Interviewer: A lone tryptophan sits in a helical part of the site on our target, a DUF2442 domain-containing protein. The binder is an antibody Fv, numbered sequentially along each chain.

The target: MRAKEIINNQKEPLIFYKYQPRVLSLECSKQEITACLDDGRKLSIPTTWFTRLRKATLKQLKNYRILPDAYHIHWPELDEDISLRVFTDGLESGCC

The starting antibody: VH: EVKLLESGPGLVQPSQTLSLTCTVSGFSLDYYSVSWVRQPPGKGLEWIAAILSNGKEYYNSALKSRLSINRDTSKSQVFLKMNSLQTEDTAIYFCTRKEDSSPFYYWGPGTMVTVSS VL: DIQMTQSPPSLSASLGDKVTITCQASQDIFIELAWYQQKPGKAPRQLIRYASRLFLGTPSRFSGSGSGRDFSFSISNVASEDIASYYCLQYDDGKTFGAGTKLEIK

Here is the predicted structure of the unmutated complex.
Amino acid sequence: MRAKEIINNQKEPLIFYKYQPRVLSLECSKQEITACLDDGRKLSIPTTWFTRLRKATLKQLKNYRILPDAYHIHWPELDEDISLRVFTDGLESGCC
Amino acid sequence: EVKLLESGPGLVQPSQTLSLTCTVSGFSLDYYSVSWVRQPPGKGLEWIAAILSNGKEYYNSALKSRLSINRDTSKSQVFLKMNSLQTEDTAIYFCTRKEDSSPFYYWGPGTMVTVSS
Amino acid sequence: DIQMTQSPPSLSASLGDKVTITCQASQDIFIELAWYQQKPGKAPRQLIRYASRLFLGTPSRFSGSGSGRDFSFSISNVASEDIASYYCLQYDDGKTFGAGTKLEIK
Repeated sequence: MRAKEIINNQKEPLIFYKYQPRVLSLECSKQEITACLDDGRKLSIPTTWFTRLRKATLKQLKNYRILPDAYHIHWPELDEDISLRVFTDGLESGCC
Repeated sequence: EVKLLESGPGLVQPSQTLSLTCTVSGFSLDYYSVSWVRQPPGKGLEWIAAILSNGKEYYNSALKSRLSINRDTSKSQVFLKMNSLQTEDTAIYFCTRKEDSSPFYYWGPGTMVTVSS
Repeated sequence: DIQMTQSPPSLSASLGDKVTITCQASQDIFIELAWYQQKPGKAPRQLIRYASRLFLGTPSRFSGSGSGRDFSFSISNVASEDIASYYCLQYDDGKTFGAGTKLEIK
């Protein structure tokens, strides 16, 4: 079974990887939170999606922790937590 | 992979103390709060207590005088004790964890506690 | 303590109906209100957060609205799988469930 990557013009074969993106850091503004992933992607969500993020000061938004699983982000001062799924799937992901 | 599993005595007599254990896996109690919620048969849901990731304890004010919650983070266990049981304390007891601003997102299957003489 | 008054205590609906459940908080909770569905013998499942925002996996026929003290939850095009009890939950200060609404299909 081939991995998720496409064979490119390189001479060596590509190894199958079970890739799960990891959150490296956040870029925070009063308007949006951007997750910076280890695969180079940046995914943004509006702060208005979460009441406690919307009400927070920029200093509070920057006071986050990325958990050891590199998937969950916690704001201990705000008592708020968000998973990477929110960034990839949004709030209204529908059925399926 | 997040799992919570309640365990308890099943049947207890009035005036005794209830002891419940919630065993968790797939996450660390150092990072997540755990709550207890109960539901008497045929009736509604009632939040009972929570222990936060920093160890702070919160209790339903109506039950507070009879409750204690604690944990052993190294064993991935949360404990609930309720003194002076009465028949009205008969319920299914659930432990729960928050996710994505949902205060009760992951639930155990619940454990039935019957208080009867 | 914040009290939640949920009504009605039960509803009977035909398939395809629209039903509405309300919750009133004893004080202003802004939008810190959730809606849960519980099928018989199962643990509850969250449907809505922040009064109106659908949670992961919630069908679009479910909706919520309101702020402050008065909140509504609706199911459009009621289906047989919607047979359940529904609870509001305030989580602004402490955690308080409404008394619940049992939905039956006639």

Designer: Each structure and binding outcome here comes from computation, and none from measurement.

Interviewer: What do heavy L52W and N54T do to the interaction?

Designer: They are predicted to tighten it, so this mutant becomes the template for further swaps. Neither original CDR-H2 residue keeps a steady contact. Heavy Trp52 now lies against target Leu78 and Asp79, hydrogen-bonding to the latter, while heavy Thr54 rests on target Pro76. Heavy Asp100 slips off target Val86. An indole offers both a broad face and a donor, which plausibly suits this mixed patch, though either swap could supply the gain.

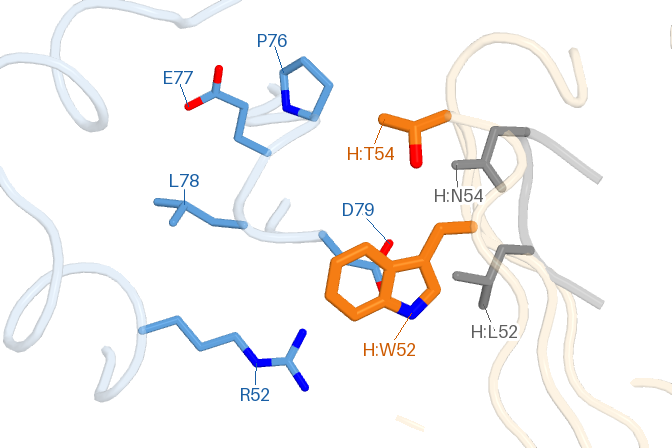
Heavy L52W and N54T near target Pro76, Leu78 and Asp79, with old side chains gray, new ones orange and target residues blue. These views use one predicted model apiece and draw its polar contacts as dashes; some don't hold up in repeat predictions, and the text doesn't count them.

Interviewer: Do heavy Y31R and S53D hurt or help binding?

Designer: They hurt badly, in the prediction. In CDR-H1, heavy Tyr31 covers target Arg65, Leu67 and Pro68, while heavy Ser53 only grazes Arg65 and Pro76. An arginine might repel target Arg65, but the mutant has no reliable placement to confirm that.

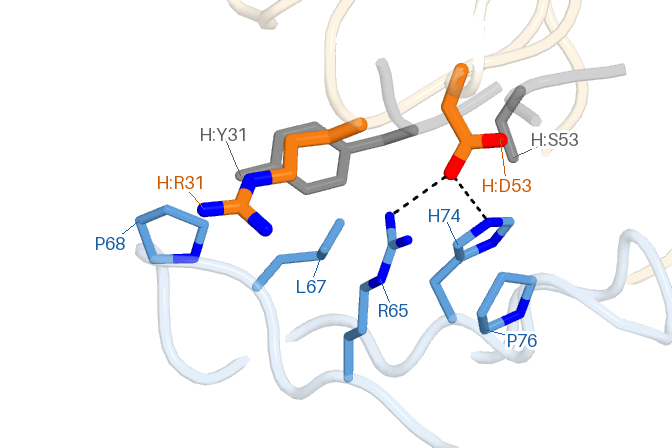
Heavy Y31R and S53D with target Arg65, Leu67, Pro68 and Pro76.

Interviewer: Would light E32D make a stronger or weaker candidate?

Designer: Stronger, as modelled, and the template takes it on. This CDR-L1 position keeps its hydrogen bond and packing with target Thr51 and adds a salt bridge to target Arg54. The charge is unchanged, so the shorter side chain probably just positions it better.

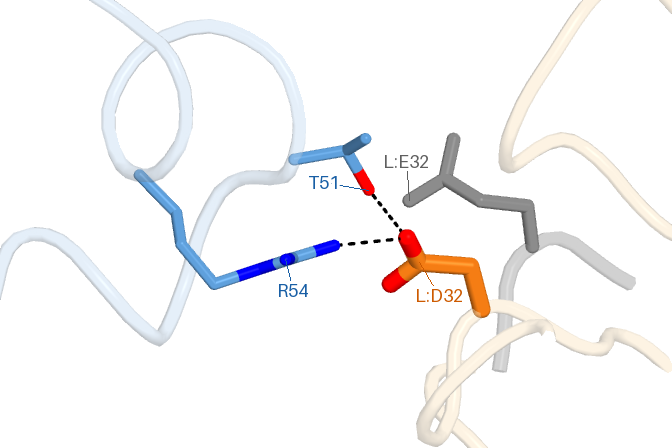
Light E32D with target Thr51 and Arg54.

Interviewer: How do heavy S33N, T54E and D100N affect affinity?

Designer: Predicted affinity decreases, so the template stays. Heavy Asn33 loses serine's hydrogen bond to target Asp79, and heavy Glu54 trades packing on target Pro76 for a salt bridge to Arg65. Heavy Asn100 preserves the bonds to target Ser83. The antibody also shifts, and heavy Trp52 leaves target Leu78, so the cost may be spread around.

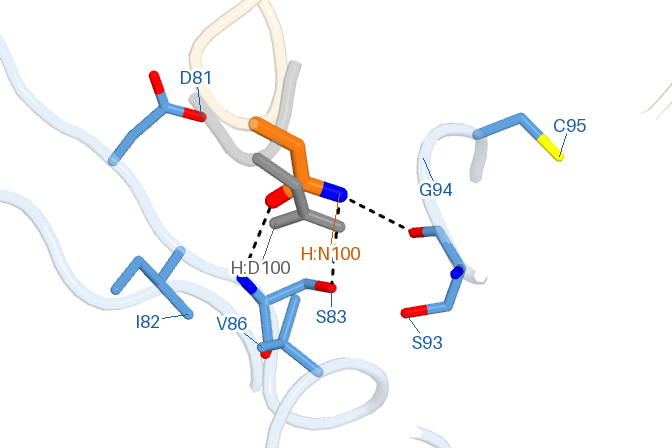
Heavy D100N with target Asp81, Ser83 and Val86.

Interviewer: Would heavy K98N and D100M hurt how the antibody sticks?

Designer: Yes, they're predicted to hurt severely. In CDR-H3, heavy Lys98 pairs with target Glu80 and bonds to the Asp79 backbone, while heavy Asp100 bonds to target Ser83. Removing both charges may dismantle that network, although the mutant's own contacts are too uncertain to read.

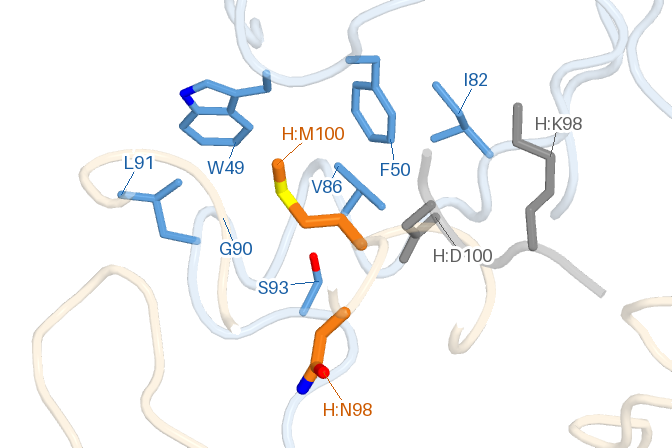
Heavy K98N and D100M with target Phe50, Ile82 and Val86.

Interviewer: What happens to the interaction with heavy S53N and light R49N?

Designer: The modelled interaction loosens. Heavy Asn53 gains a hydrogen bond to target His74, where serine merely brushes Pro76. But light Arg49, a framework residue, lies against target Leu91 and bonds to its backbone, and the shorter asparagine does neither. That loss may outweigh the gain.

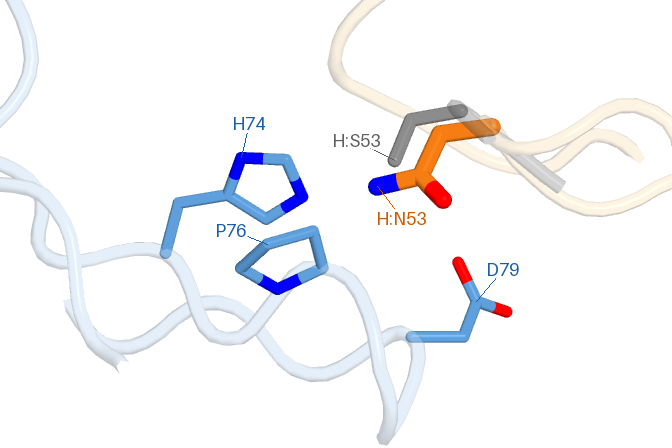
Heavy S53N with target His74, Pro76 and Asp79.

Interviewer: Does heavy D30N help or hurt?

Designer: Neither, by prediction, so the template keeps aspartate. It has no steady partner, and asparagine only skims target His74. Charge seems to matter little at this edge of CDR-H1.

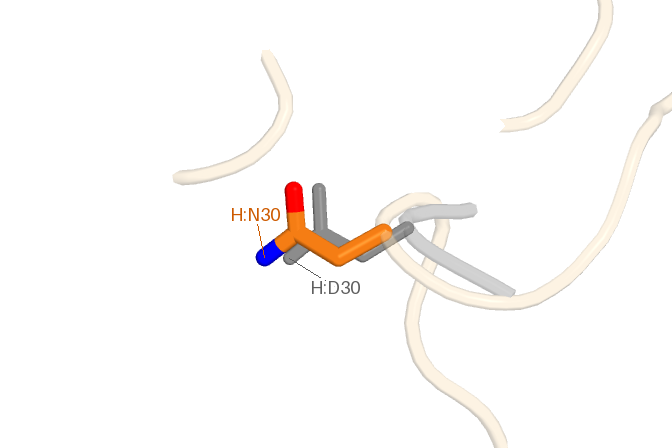
Heavy D30N, with no target residue near enough to draw.

Interviewer: Is a mutant with heavy S33K and light R53I stronger or weaker?

Designer: Much weaker, as computed. In the template, heavy Ser33 bonds to target Asp79, and light Arg53 in CDR-L2 leans on target Leu91. Lysine might be too long for serine's space despite the nearby acid, but without a dependable structure I can't assign blame.

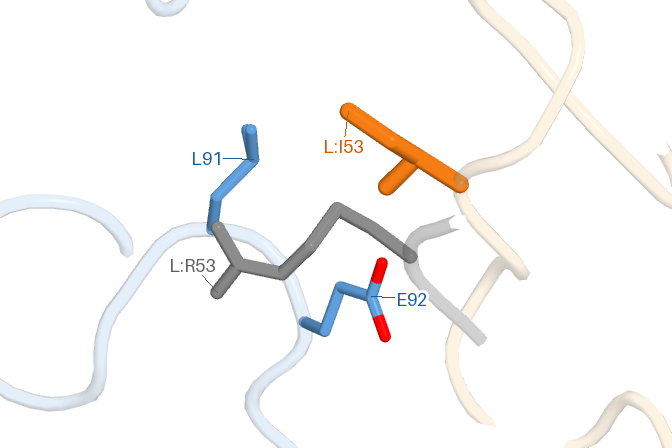
Light R53I with target Leu91 and Glu92.

Interviewer: What is the effect on affinity of heavy S101G with light R53I?

Designer: Predicted affinity increases greatly, and both join the template. Heavy Ser101 touches target Phe50 and bonds to Glu80, whereas glycine hardly reaches either. Light Ile53 keeps the contact with target Leu91. These contacts don't explain the gain. Glycine may let CDR-H3 bend more comfortably, and isoleucine is a natural partner for leucine, but neither effect is isolated.

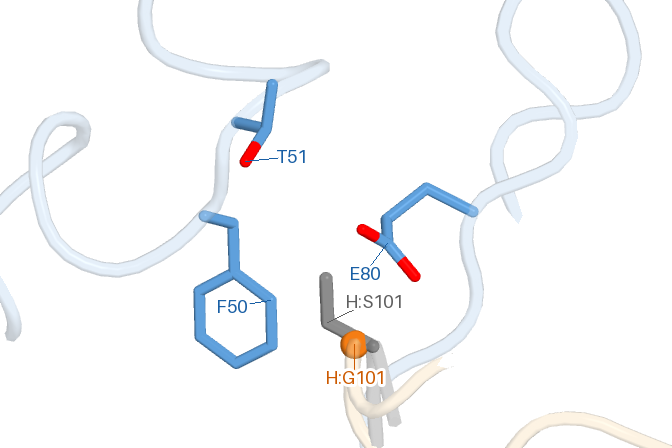
Heavy S101G with target Phe50, Thr51 and Glu80.

Interviewer: Would heavy Y31T and S33Y, plus light Y50D, hurt binding?

Designer: Yes, they're expected to hurt a lot. Heavy Thr31 keeps target Leu67 but loses Arg65, Pro68 and the bond to His74. Heavy Tyr33 still bonds to target Asp79, though heavy Thr54 leaves Pro76. Light Asp50 bonds to target Thr51 but gives up tyrosine's packing on Phe50. New hydrogen bonds elsewhere apparently can't repay the lost packing.

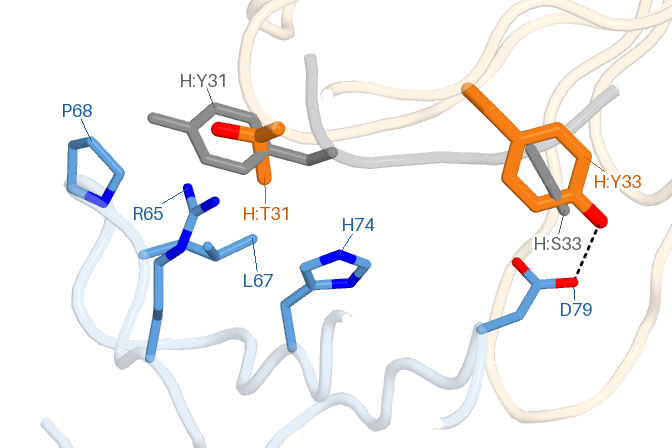
Heavy Y31T and S33Y with target Leu67, His74 and Asp79.

Interviewer: What do heavy Y31L and T54D, with light Y91K, do to the interaction?

Designer: They loosen it sharply in the prediction. Heavy Leu31 holds target Leu67 and His74 but drops Arg65 and Pro68. Heavy Asp54 scarcely meets target Pro76, a poor partner for a charge. Light position 91 has no steady contact before or after, so any effect there is probably indirect.

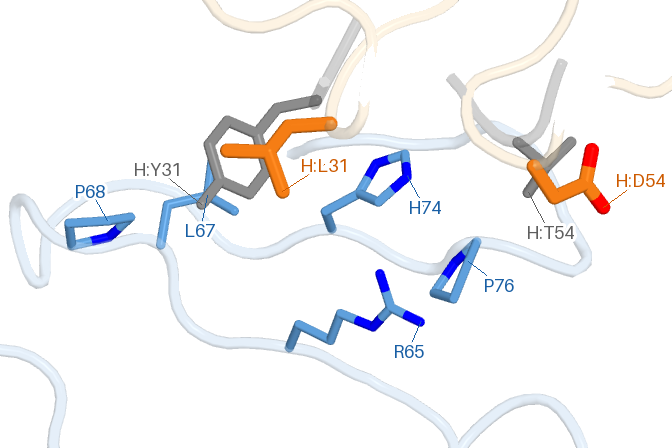
Heavy Y31L and T54D with target Leu67, His74 and Pro76.

Interviewer: Does heavy Y31A alone hurt or help?

Designer: Neither, as modelled, and tyrosine stays. Alanine loses target Arg65 and Pro68 but retains Leu67 and the backbone hydrogen bond to His74, which heavy Tyr32 now also engages. The ring therefore looks dispensable, and its loss alone is unlikely to explain the earlier setbacks.

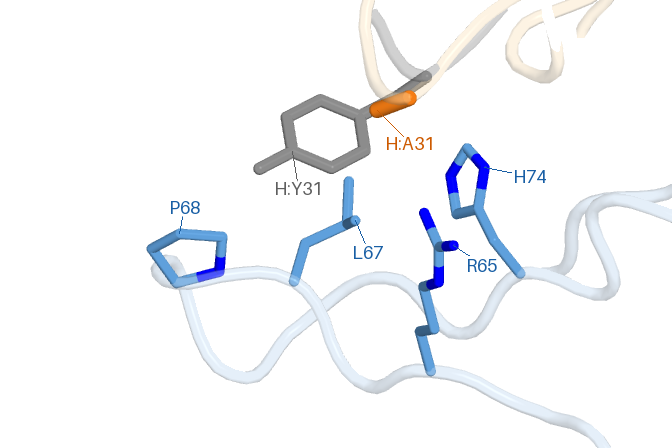
Heavy Y31A with target Arg65, Leu67, Pro68 and His74.

Interviewer: Would heavy Y32F and G101L with light D32S be stronger or weaker?

Designer: Far weaker, the prediction says. Heavy Phe32 keeps target Leu67 and Asp81 and adds His72. Heavy Leu101 presses on target Trp49 and Phe50, while light Ser32 loses the hydrogen bond to target Thr51. That missing bond, or bulk in place of glycine, could be responsible.

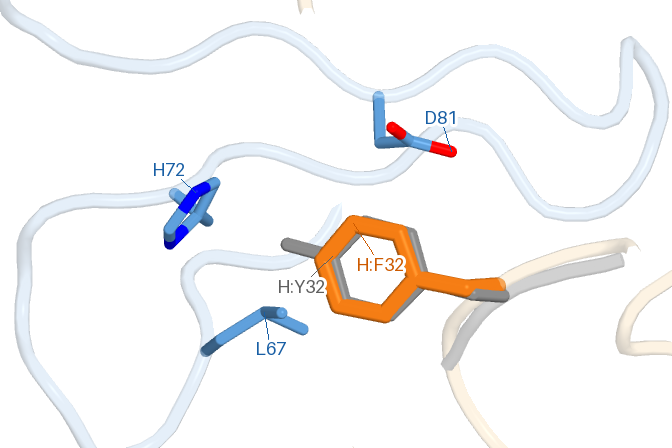
Heavy Y32F with target Leu67, His72 and Asp81.

Interviewer: How does affinity respond to heavy D100F and light F30M?

Designer: Computed affinity falls steeply. Heavy Phe100 reaches target Phe50, Ile82, Val86, Gly94 and Cys95, but cannot make aspartate's hydrogen bonds to Ser83. Light Met30 sits on target Arg54, as phenylalanine does. I suspect greasy contact is a poor substitute for those bonds, though the light swap may contribute.

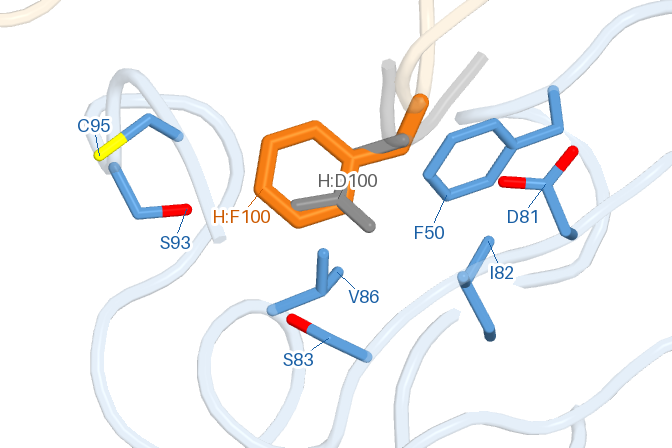
Heavy D100F with target Phe50, Ile82, Ser83 and Val86.

Interviewer: Would light I31R, F55Q and K95Y hurt how it sticks?

Designer: No, they're predicted to help, and all enter the template. In CDR-L3, light Lys95 sits near the like charge of target Arg52, and tyrosine replaces that repulsion with a hydrogen bond. Light Gln55 bonds to target Ser93, where phenylalanine just grazes Glu92. Light position 31 has no steady partner either way. Light Phe30 and Tyr50 also pick up target Thr48. The new polar pairings are plausible causes, but I can't separate them.

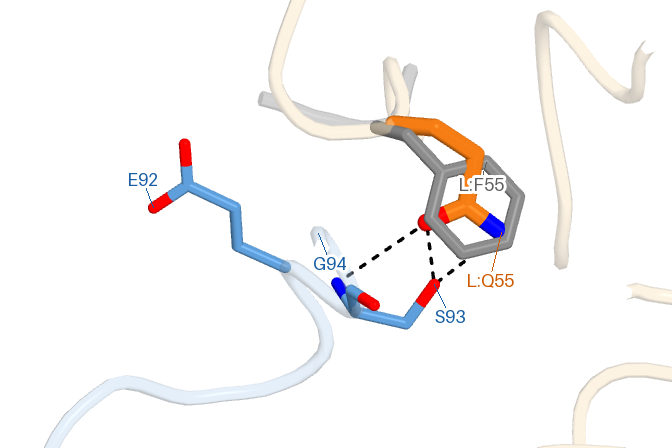
Light F55Q with target Glu92, Ser93 and Gly94.

Interviewer: What do heavy G101R and light Y50W do to the interaction?

Designer: They're predicted to loosen it greatly. Heavy Arg101 extends to target Phe50, Val86 and the Leu91 backbone, well beyond glycine's reach. Light Trp50 keeps target Trp49 and Leu91 but loses tyrosine's packing and bond with Thr48. The antibody shifts, suggesting the added bulk doesn't fit.

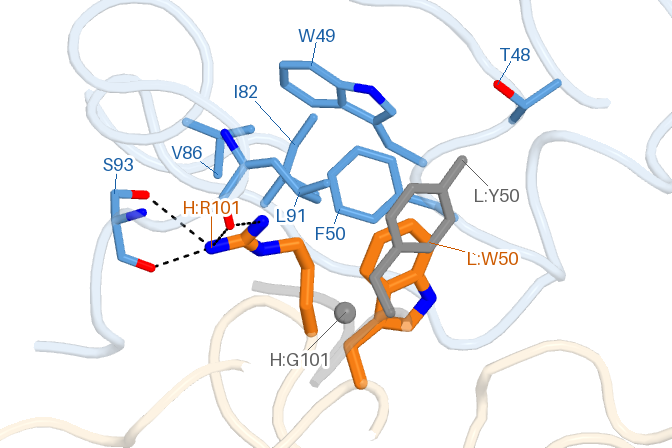
Heavy G101R and light Y50W with target Thr48, Trp49, Phe50 and Leu91.

Interviewer: Which design comes out best?

Designer: The template carrying heavy L52W, N54T and S101G with light I31R, E32D, R53I, F55Q and K95Y. It is predicted to bind far better than the start, with a confidently modelled interface.

Its sequence: VH: EVKLLESGPGLVQPSQTLSLTCTVSGFSLDYYSVSWVRQPPGKGLEWIAAIWSTGKEYYNSALKSRLSINRDTSKSQVFLKMNSLQTEDTAIYFCTRKEDGSPFYYWGPGTMVTVSS VL: DIQMTQSPPSLSASLGDKVTITCQASQDIFRDLAWYQQKPGKAPRQLIRYASILQLGTPSRFSGSGSGRDFSFSISNVASEDIASYYCLQYDDGYTFGAGTKLEIK

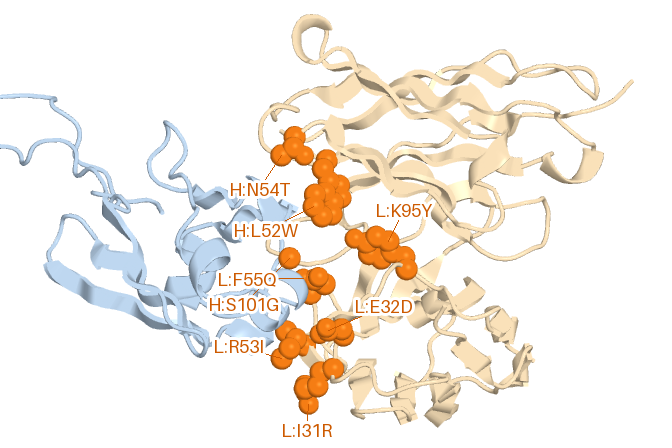
The whole final complex, with the target pale blue, the antibody pale orange and side chains that differ from the start as orange spheres.

Interviewer: So what does this target want from a binder?

Designer: On the heavy chain, the predictions favor polar partners for the target's acidic strand: Ser33 for Asp79, Lys98 for Glu80 and Asp100 for Ser83. Beside them, heavy Trp52 and Thr54 cover target Leu78 and Pro76. Heavy position 101 fares best with glycine, while heavy 30 tolerates asparagine and 31 alanine.

On the light chain, they favor a short acid at 32 for target Thr51 and Arg54, the only gain traced to a single swap. Light Asp92 pairs with target Arg54 and Lys55, and light Phe30, Tyr50 and Ile53 supply packing around target Thr48, Trp49 and Leu91. Neutral hydrogen-bonding side chains at light 55 and 95 suit target Ser93 and Arg52.

They lean against bulk at heavy 33 or 101, acids at heavy 54, hydrophobes at heavy 100 and replacing light Tyr50, though all those warnings come from combined swaps.